Mutations in an antibody Fv modelled against a WH1 domain-containing protein

The target was a WH1 domain-containing protein from Mesangiospermae.

Target sequence: MPPPPPTNGGKLTPNLAMDAEGTRLLNLTVLQRLDPAVEDILITAAHVTLYDFNIDLNQWSRKDVEGSLFVVKRNTQPRFQFIVMNRRNTDNLVEDLLSDFEYELQPPYLLYRNAAQEVNGIWFYNQQDCDAVANLFGRILNAYARVPPKAKVPSTKRFFSPRLYMGVVLIDLC

Starting Fv, numbered sequentially along each chain: VH: EVQLQQSGPELEKPGASVKISCKASGYTLGVFMFNWVKQSNGKSLEWIGNIALANGATSYNQKFKGRATLTVDKSSSTAYMQLKSLTSEDSAVYYCARDGGPNPALSYWGQGTTLTVSS VL: DIQMTQSPASLSASVGETVTITCRASKNIDDELAWYQQKQGKSPQLLVYNADFLAEGVPSRFSGSGSGTQFSLKINSLQPEDFGSYYCQHYYSYPYTFGGGTKLEIK

The predicted pose of the binder on its target:
Amino acid sequence: MPPPPPTNGGKLTPNLAMDAEGTRLLNLTVLQRLDPAVEDILITAAHVTLYDFNIDLNQWSRKDVEGSLFVVKRNTQPRFQFIVMNRRNTDNLVEDLLSDFEYELQPPYLLYRNAAQEVNGIWFYNQQDCDAVANLFGRILNAYARVPPKAKVPSTKRFFSPRLYMGVVLIDLC
Amino acid sequence: EVQLQQSGPELEKPGASVKISCKASGYTLGVFMFNWVKQSNGKSLEWIGNIALANGATSYNQKFKGRATLTVDKSSSTAYMQLKSLTSEDSAVYYCARDGGPNPALSYWGQGTTLTVSS
Amino acid sequence: DIQMTQSPASLSASVGETVTITCRASKNIDDELAWYQQKQGKSPQLLVYNADFLAEGVPSRFSGSGSGTQFSLKINSLQPEDFGSYYCQHYYSYPYTFGGGTKLEIK
Repeated sequence: MPPPPPTNGGKLTPNLAMDAEGTRLLNLTVLQRLDPAVEDILITAAHVTLYDFNIDLNQWSRKDVEGSLFVVKRNTQPRFQFIVMNRRNTDNLVEDLLSDFEYELQPPYLLYRNAAQEVNGIWFYNQQDCDAVANLFGRILNAYARVPPKAKVPSTKRFFSPRLYMGVVLIDLC
Repeated sequence: EVQLQQSGPELEKPGASVKISCKASGYTLGVFMFNWVKQSNGKSLEWIGNIALANGATSYNQKFKGRATLTVDKSSSTAYMQLKSLTSEDSAVYYCARDGGPNPALSYWGQGTTLTVSS
Repeated sequence: DIQMTQSPASLSASVGETVTITCRASKNIDDELAWYQQKQGKSPQLLVYNADFLAEGVPSRFSGSGSGTQFSLKINSLQPEDFGSYYCQHYYSYPYTFGGGTKLEIK
């Protein structure tokens, strides 16, 4: 005998499952409460776990970071980040996707170096998500490559040069 | 794209030493192990050992410990294997192979280096 | 050291057939086993890691299975390019060791 269908007042209510756009908008609202500069979610990976690499021990170990990964576009610098909404504790992971971001696809892992020069690995429970995120990273980095490269100026480079090349900035020269 | 280019064939006499190189090119994060594998008679595969690019730490198969020495030159992305006190049983093809970091499976292989030891 | 016993040592089959190669570990190695394909005169190439995950670019007609001490590589719908030698290898503990190999010949 098959189990009866779920009932709620004589008809199937929305069983609280949201469609994909409704879920995306809810997630965007949550992310914007944490960072008002977040403009849009470019991709979601439902479940990832993070690993870090210890250079001195040559060992990978599990980070206390596990949850949904969002690649986001922001309305200020940095224009792109990825965020892991951490289910393990209150410390979410936020990583900048700058023009010098380095990554390597090693399924089921996506390995990367962050702005602090640490190497991490993202383990994806869904392999399609791993491939999709890696592809998006490549597209973001390619968009940076269309901006004319800054001149290589070793020891004398000042902080304001990158700002001038990344957008229109009105700056008092004093 | 990761590519491993090994040095060319070697011909040596018993009792000599040989040093084989393996140059890595392509995109890398520096967190990988270089492994060395011996293939005898076109069939048998033996793991010789590995070396960590990040810190130079080595592990050796006991069968080769004391005769094989693994080193790395980080500036040139080149791994080396030296094998001393050669005998005719050392005649084989030697491969370098890089792992996947958190995945120790050997994802990338060099083209192999043939060593012939004869009097 | 963990011994890897691979069978059969050689195998002949026709295009379109399904073949299975087996590998037995002398101790439990969990799922820490890889399969490699080596075509004549070429370097080995990774086919399967962690017993049942396909490496990038490997056709879906290949599949790995097993855990503990017994493992299999299955090739469905055998193709002419599948000719060559196949090796299992564990990476559970040092030293890593390989199976003796299986030479697959297409009739």

All structures and outcomes here were predicted by computer rather than measured, and real binding may differ.

Round 1. The first mutations were heavy-chain L29K+G100S. Leu29, in CDR-H1, had packed against target Glu102, Leu111, Tyr112 and Arg113, with a backbone hydrogen bond to Arg113, while Gly100 in CDR-H3 had grazed Gln106 and Leu111. Computed binding went down sharply, and the starting design remained the baseline. The variant had no reliable pose from which to read contacts. A charged lysine may have been ill suited to the patch beside target Leu111 and Arg113, although the serine could also have contributed.

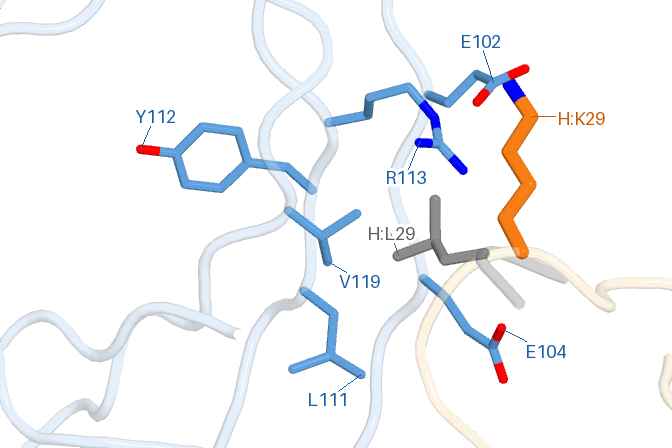
Heavy-chain L29K laid onto the baseline pose near target Glu102, Leu111, Tyr112 and Arg113, with the old side chain gray, the new one orange and target residues blue. Throughout, dashed lines are the polar contacts of just the one model drawn; the discussion ignores those that don't recur across predictions.

Round 2. Heavy-chain V31I+M33P altered CDR-H1, where Val31 had rested on target Phe53, Trp60 and Val119 and Met33 had only brushed Asn58. Computed binding went down, and the pair was dropped. The pose shifted, and Ile31 kept Phe53 and Val119 but lost Trp60. Hydrogen bonds from heavy-chain Asn55 and light-chain Tyr49 to the target backbone also disappeared. Either the bulk of isoleucine or the backbone restraint of proline could have displaced the loop.

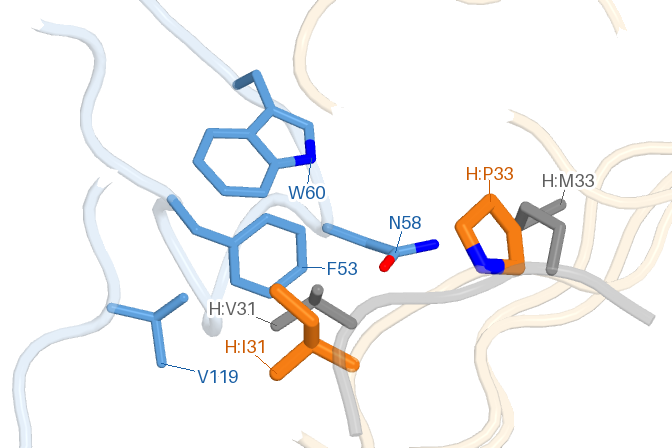
Heavy-chain V31I+M33P with target Phe53, Asn58, Trp60 and Val119.

Round 3. Heavy-chain A52G+G100F replaced Ala52, which had packed on target Asn58 from CDR-H2, and Gly100, which had lain at the edge of Gln106 and Leu111. Computed binding went up, making this the baseline. Phe100 packed on target Pro108 and Tyr109, while Gly52 kept little contact with Asn58. In the shifted pose, heavy-chain Leu29 traded its backbone hydrogen bond to Arg113 for one to Glu104, and the backbones of heavy-chain Thr28 and Val31 bonded to Glu104 and Trp60, respectively. An aromatic ring plausibly suited the proline and tyrosine surfaces, but neither mutation was tested alone.

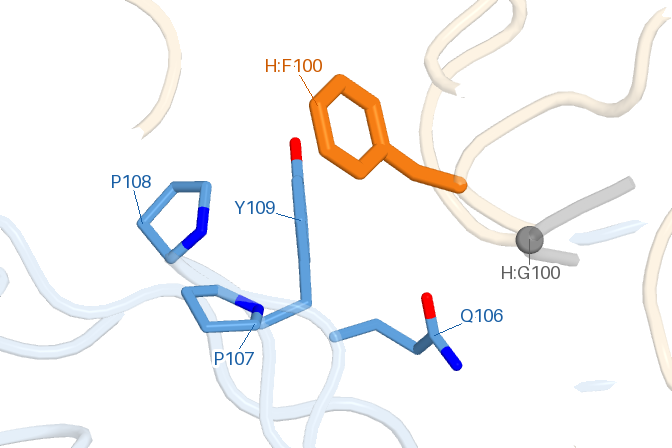
Heavy-chain G100F with target Gln106, Pro107, Pro108 and Tyr109.

Round 4. Heavy-chain V31I was next made by itself. In the baseline, Val31 had packed on target Phe53, Trp60 and Val119, with its backbone bonded to Trp60. Computed binding went down, so valine stayed. Ile31 retained the packing and reached Leu111, but the hydrogen bond was lost, as were the contacts of heavy-chain Ala54 with target Phe53 and heavy-chain Pro102 with target Leu111. The site seemed to fit valine closely enough that an extra methylene unsettled its neighbours.

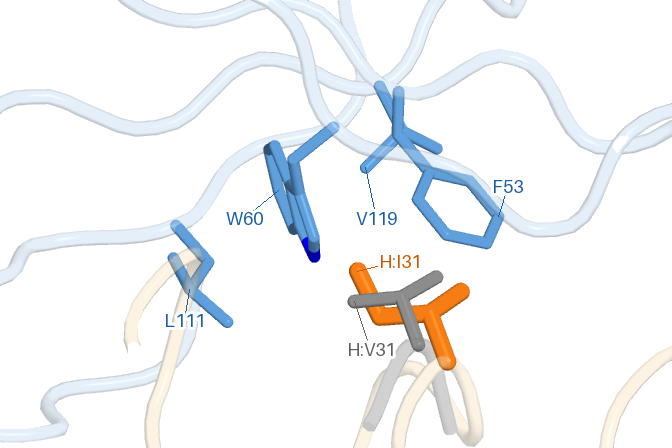
Heavy-chain V31I with target Phe53, Trp60, Leu111 and Val119.

Round 5. Heavy-chain P102L changed a CDR-H3 proline that had lain against target Tyr51, Trp60, Tyr109 and Leu111. Computed binding went down steeply, and the mutation was discarded. Leu102 still met the aromatic residues but exchanged Leu111 for Gly121. Heavy-chain Thr28 and Val31 lost their backbone hydrogen bonds and Asn55 its bond to target Asp56, although new bonds formed to Glu102 and Glu104. The compact proline ring had probably both fitted the aromatic cluster and held the loop in shape.

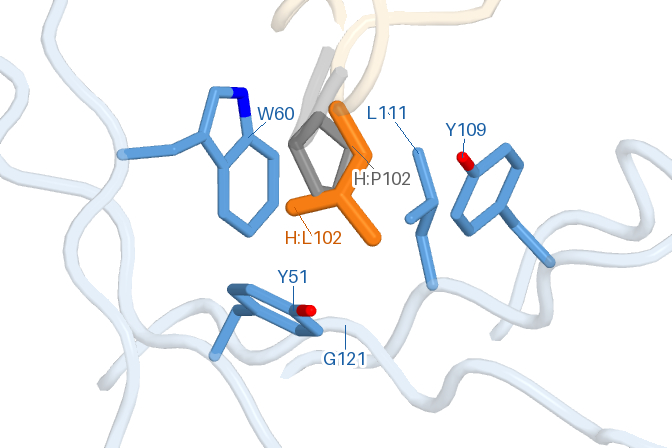
Heavy-chain P102L with target Tyr51, Trp60, Tyr109, Leu111 and Gly121.

Round 6. Heavy-chain G30A+G101N added side chains to Gly30, which had skimmed target Glu104, and Gly101, whose backbone had bonded to Trp60. The result was a large step down in computed binding, and both glycines were kept. The pose moved, leaving Ala30 without stable contact. Asn101 packed on Trp60 and Leu111 but lacked the hydrogen bond, and heavy-chain Val31 lost its hold on Trp60. One or both positions may have needed the small size or backbone freedom of glycine.

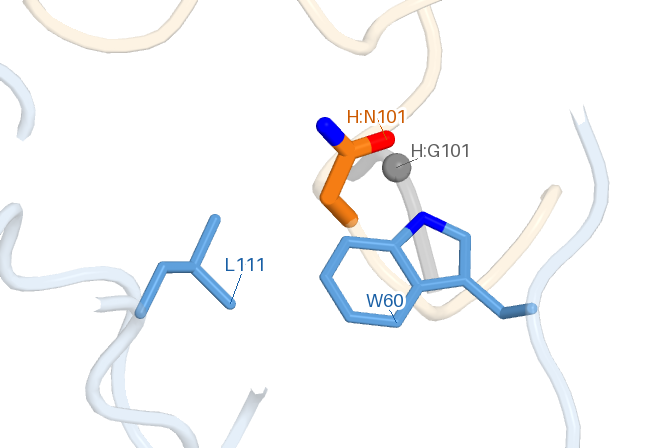
Heavy-chain G101N with target Trp60 and Leu111, the baseline binder laid onto the new pose.

Round 7. Heavy-chain R98Y+F100L was combined with light-chain Y49L. Arg98 had formed a salt bridge with target Glu104, and Phe100 had covered Pro108 and Tyr109. Tyr49, a framework residue, had packed on Pro108 and hydrogen-bonded to Trp123. Computed binding went far down, and the baseline stood. Tyr98 bonded to Gln106 in place of the salt bridge, Leu100 touched Gln106 and Tyr109, and Leu49 merely packed on Trp123. Neither leucine reached Pro108, although light-chain Phe53 now did. Losing the charge pair or either original ring could have been responsible.

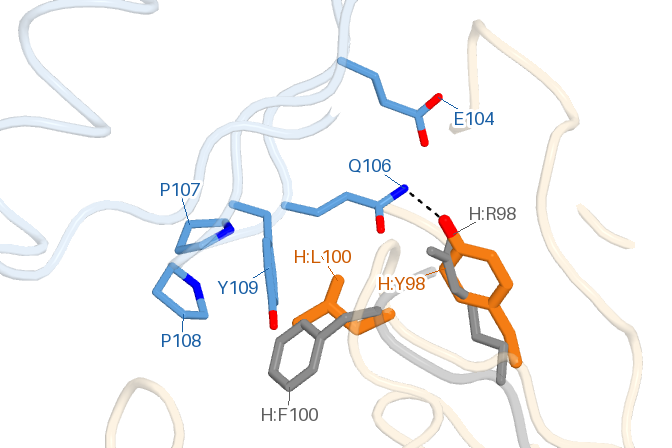
Heavy-chain R98Y+F100L with target Glu104, Gln106, Pro108 and Tyr109.

Round 8. Light-chain E56T replaced a CDR-L2 glutamate that had packed on target Pro107 and Gln127, close to the similarly charged Asp131. Computed binding went up, and the mutation joined the baseline. Thr56 preserved the same packing without the negative charge. Relief of repulsion was the likely reason, though such a benefit could depend on the surrounding residues and pose.

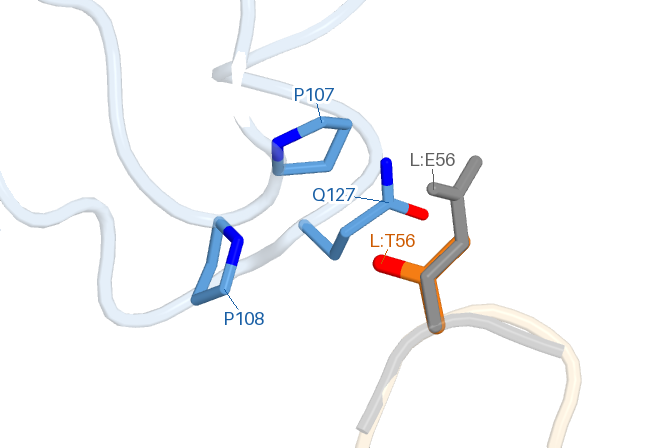
Light-chain E56T with target Pro107, Pro108 and Gln127.

Round 9. Heavy-chain G26M+T28I+L29F reworked CDR-H1. Gly26 had grazed target Gln106, Thr28 and Leu29 had made backbone hydrogen bonds to Glu104, and Leu29 had packed on Glu104, Leu111, Tyr112 and Arg113. With these changes computed binding went up, and all three were carried forward. Both hydrogen bonds survived, Ile28 added packing on Glu104, and Phe29 extended the leucine's footprint to Glu102, Tyr103 and Val119. Met26 made no lasting contact. Heavy-chain Phe32 gained packing on Gln106 and Leu111, and heavy-chain Arg98 bonded to Gln106. Fuller coverage of the target's strands by Phe29 was a plausible cause, but its share was not isolated.

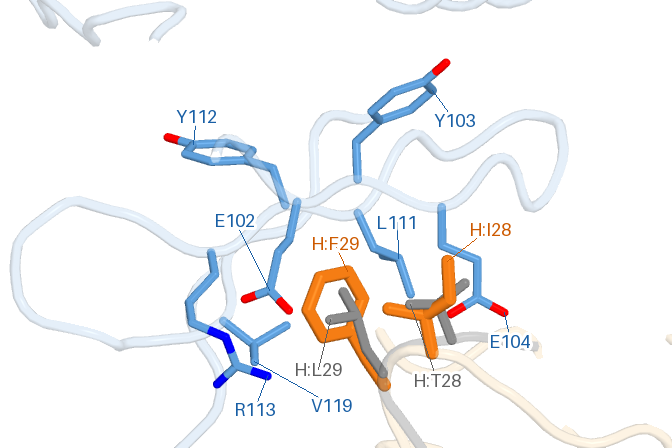
Heavy-chain T28I+L29F with target Glu102, Tyr103, Glu104, Leu111, Tyr112, Arg113 and Val119.

Round 10. Heavy-chain A54S+S107T was paired with the light-chain reversion T56E. Ala54 had packed on target Phe53, Ser107 had made no stable contact, and Thr56 had by now formed a hydrogen bond to Gln127. Computed binding held about level, so the baseline was retained. Ser54 kept Phe53 and bonded to Asn58, Thr107 stayed clear of the target, and Glu56 only packed on Gln127. Heavy-chain Asn55 lost its bond to Asp56, and light-chain Tyr49 its contact with Pro108. Gains and losses may have cancelled, or the glutamate may have mattered less in this background.

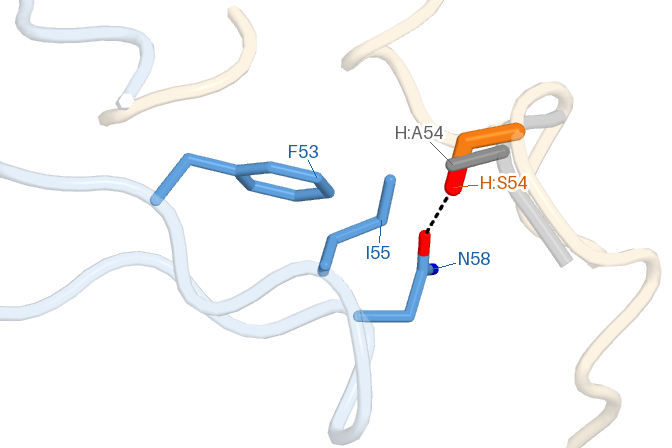
Heavy-chain A54S with target Phe53, Ile55 and Asn58.

Round 11. Light-chain Y49G+F53L involved Tyr49, which had touched target Pro108 and bonded to Trp123, and Phe53 in CDR-L2, which had packed on Trp123 and Tyr125. Computed binding went down by a wide margin, and neither mutation was kept. Gly49 had no steady contact, Leu53 held only Trp123, and heavy-chain Gly101 lost its backbone bond to Trp60. As in round 7, aromatic packing on this side of the site appeared hard to replace with smaller residues.

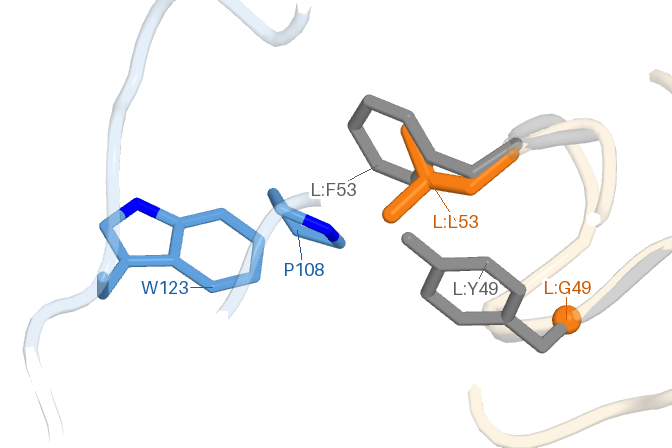
Light-chain Y49G+F53L with target Pro108 and Trp123, the baseline binder laid onto the new pose.

Round 12. Heavy-chain I28L+L53I exchanged two residues for their isomers. Ile28 had packed on target Glu104 and bonded to it through the backbone, while Leu53 in CDR-H2 had only skirted Asn58. Computed binding was essentially unchanged, and the baseline stayed. Both new residues reproduced the old contacts, and heavy-chain Ala54 gained a backbone bond to Asn58. Side-chain branching probably mattered little where the contact was slight or made partly through the backbone.

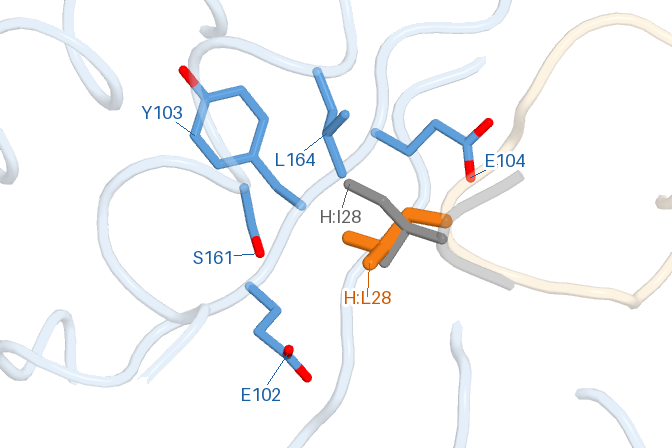
Heavy-chain I28L with target Glu102, Tyr103 and Glu104, the baseline binder laid onto the new pose.

Round 13. Heavy-chain R98Y+P102N replaced Arg98, then hydrogen-bonded to target Gln106, and Pro102, which had sat against Tyr51, Trp60 and Tyr109. Computed binding went down heavily, and the pair was rejected. No dependable pose emerged, so contacts could not explain the result. A polar, more flexible asparagine may have fitted the aromatic cluster poorly, consistent with the preference for proline in round 5, but Tyr98 could have shared the blame.

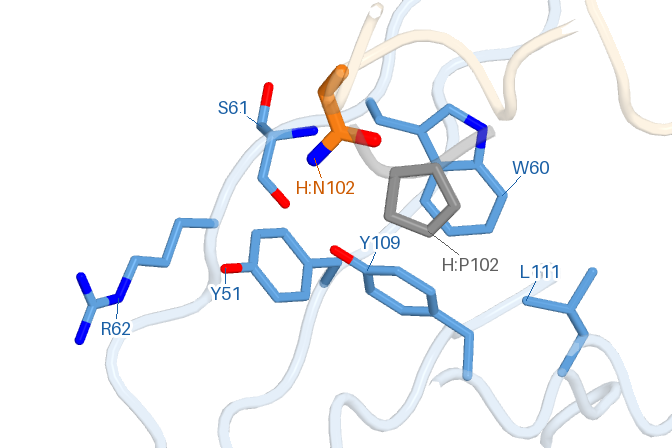
Heavy-chain P102N laid onto the baseline pose near target Tyr51, Trp60, Tyr109 and Leu111.

Round 14. Heavy-chain R98Y+G101S changed the same arginine, bonded to target Gln106, along with the glycine whose backbone had bonded to Trp60. Computed binding again went down sharply, leaving the baseline in place. In a shifted pose, Tyr98 made no stable contact, while Ser101 kept the Trp60 bond and packed on Tyr109. Heavy-chain Ile28, Phe29 and Val31 all lost their backbone hydrogen bonds. Either mutation may have pushed CDR-H1 out of position. Every variant carrying R98Y fared poorly, though it was never tested alone.

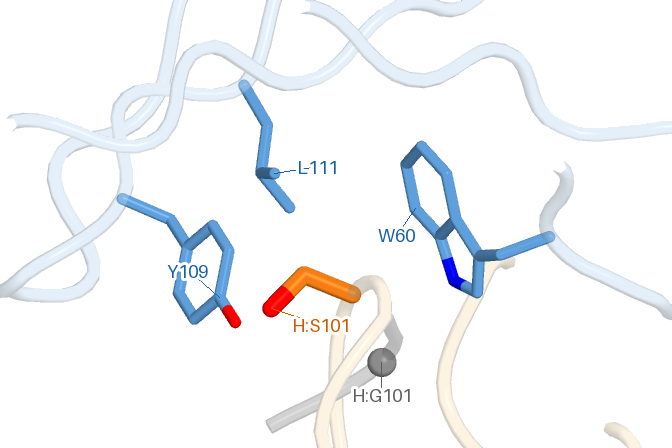
Heavy-chain G101S with target Trp60, Tyr109 and Leu111, the baseline binder laid onto the new pose.

The best design overall came from round 9 and carried heavy-chain G26M+T28I+L29F+A52G+G100F and light-chain E56T. Its computed binding was far above that of the starting Fv, and its interface was predicted with confidence.

Final sequence: VH: EVQLQQSGPELEKPGASVKISCKASMYIFGVFMFNWVKQSNGKSLEWIGNIGLANGATSYNQKFKGRATLTVDKSSSTAYMQLKSLTSEDSAVYYCARDFGPNPALSYWGQGTTLTVSS VL: DIQMTQSPASLSASVGETVTITCRASKNIDDELAWYQQKQGKSPQLLVYNADFLATGVPSRFSGSGSGTQFSLKINSLQPEDFGSYYCQHYYSYPYTFGGGTKLEIK

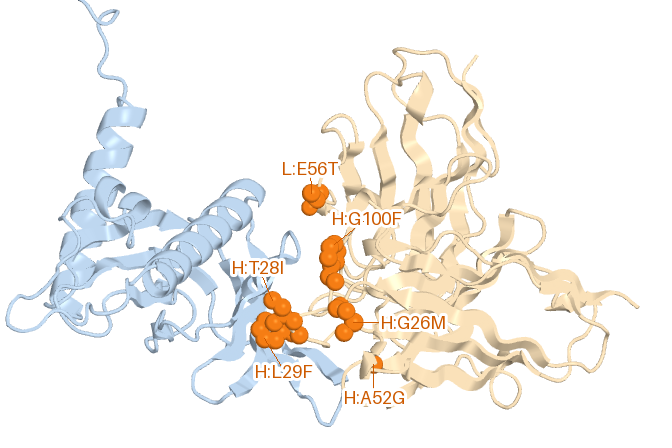
The final complex, with the target pale blue, the binder pale orange and side chains that differ from the start as orange spheres.

The predictions favored close, largely hydrophobic coverage of the target's strands, secured by backbone hydrogen bonds to Glu104 and Trp60. In heavy-chain CDR-H1, this meant isoleucine or leucine at 28, a large nonpolar residue such as phenylalanine at 29 beside target Leu111, and valine at 31 against target Phe53, Trp60 and Val119. In CDR-H3, they favored arginine at 98 near target Glu104 and Gln106, an aromatic ring at 100 on Pro108 and Tyr109, glycine at 101, and proline at 102 against Tyr51, Trp60 and Tyr109. The light chain did best with aromatic residues at 49 and 53 along target Pro108, Trp123 and Tyr125, and, less consistently, with neutral threonine at 56.

The clearest changes to avoid, each lowering computed binding by itself, were heavy-chain V31I and P102L. Evidence from combined mutations also argued against lysine at heavy-chain 29, tyrosine at 98, side chains at 30 or 101, and removal of the light-chain rings. New contacts generally did not compensate when the backbone hydrogen bonds were lost.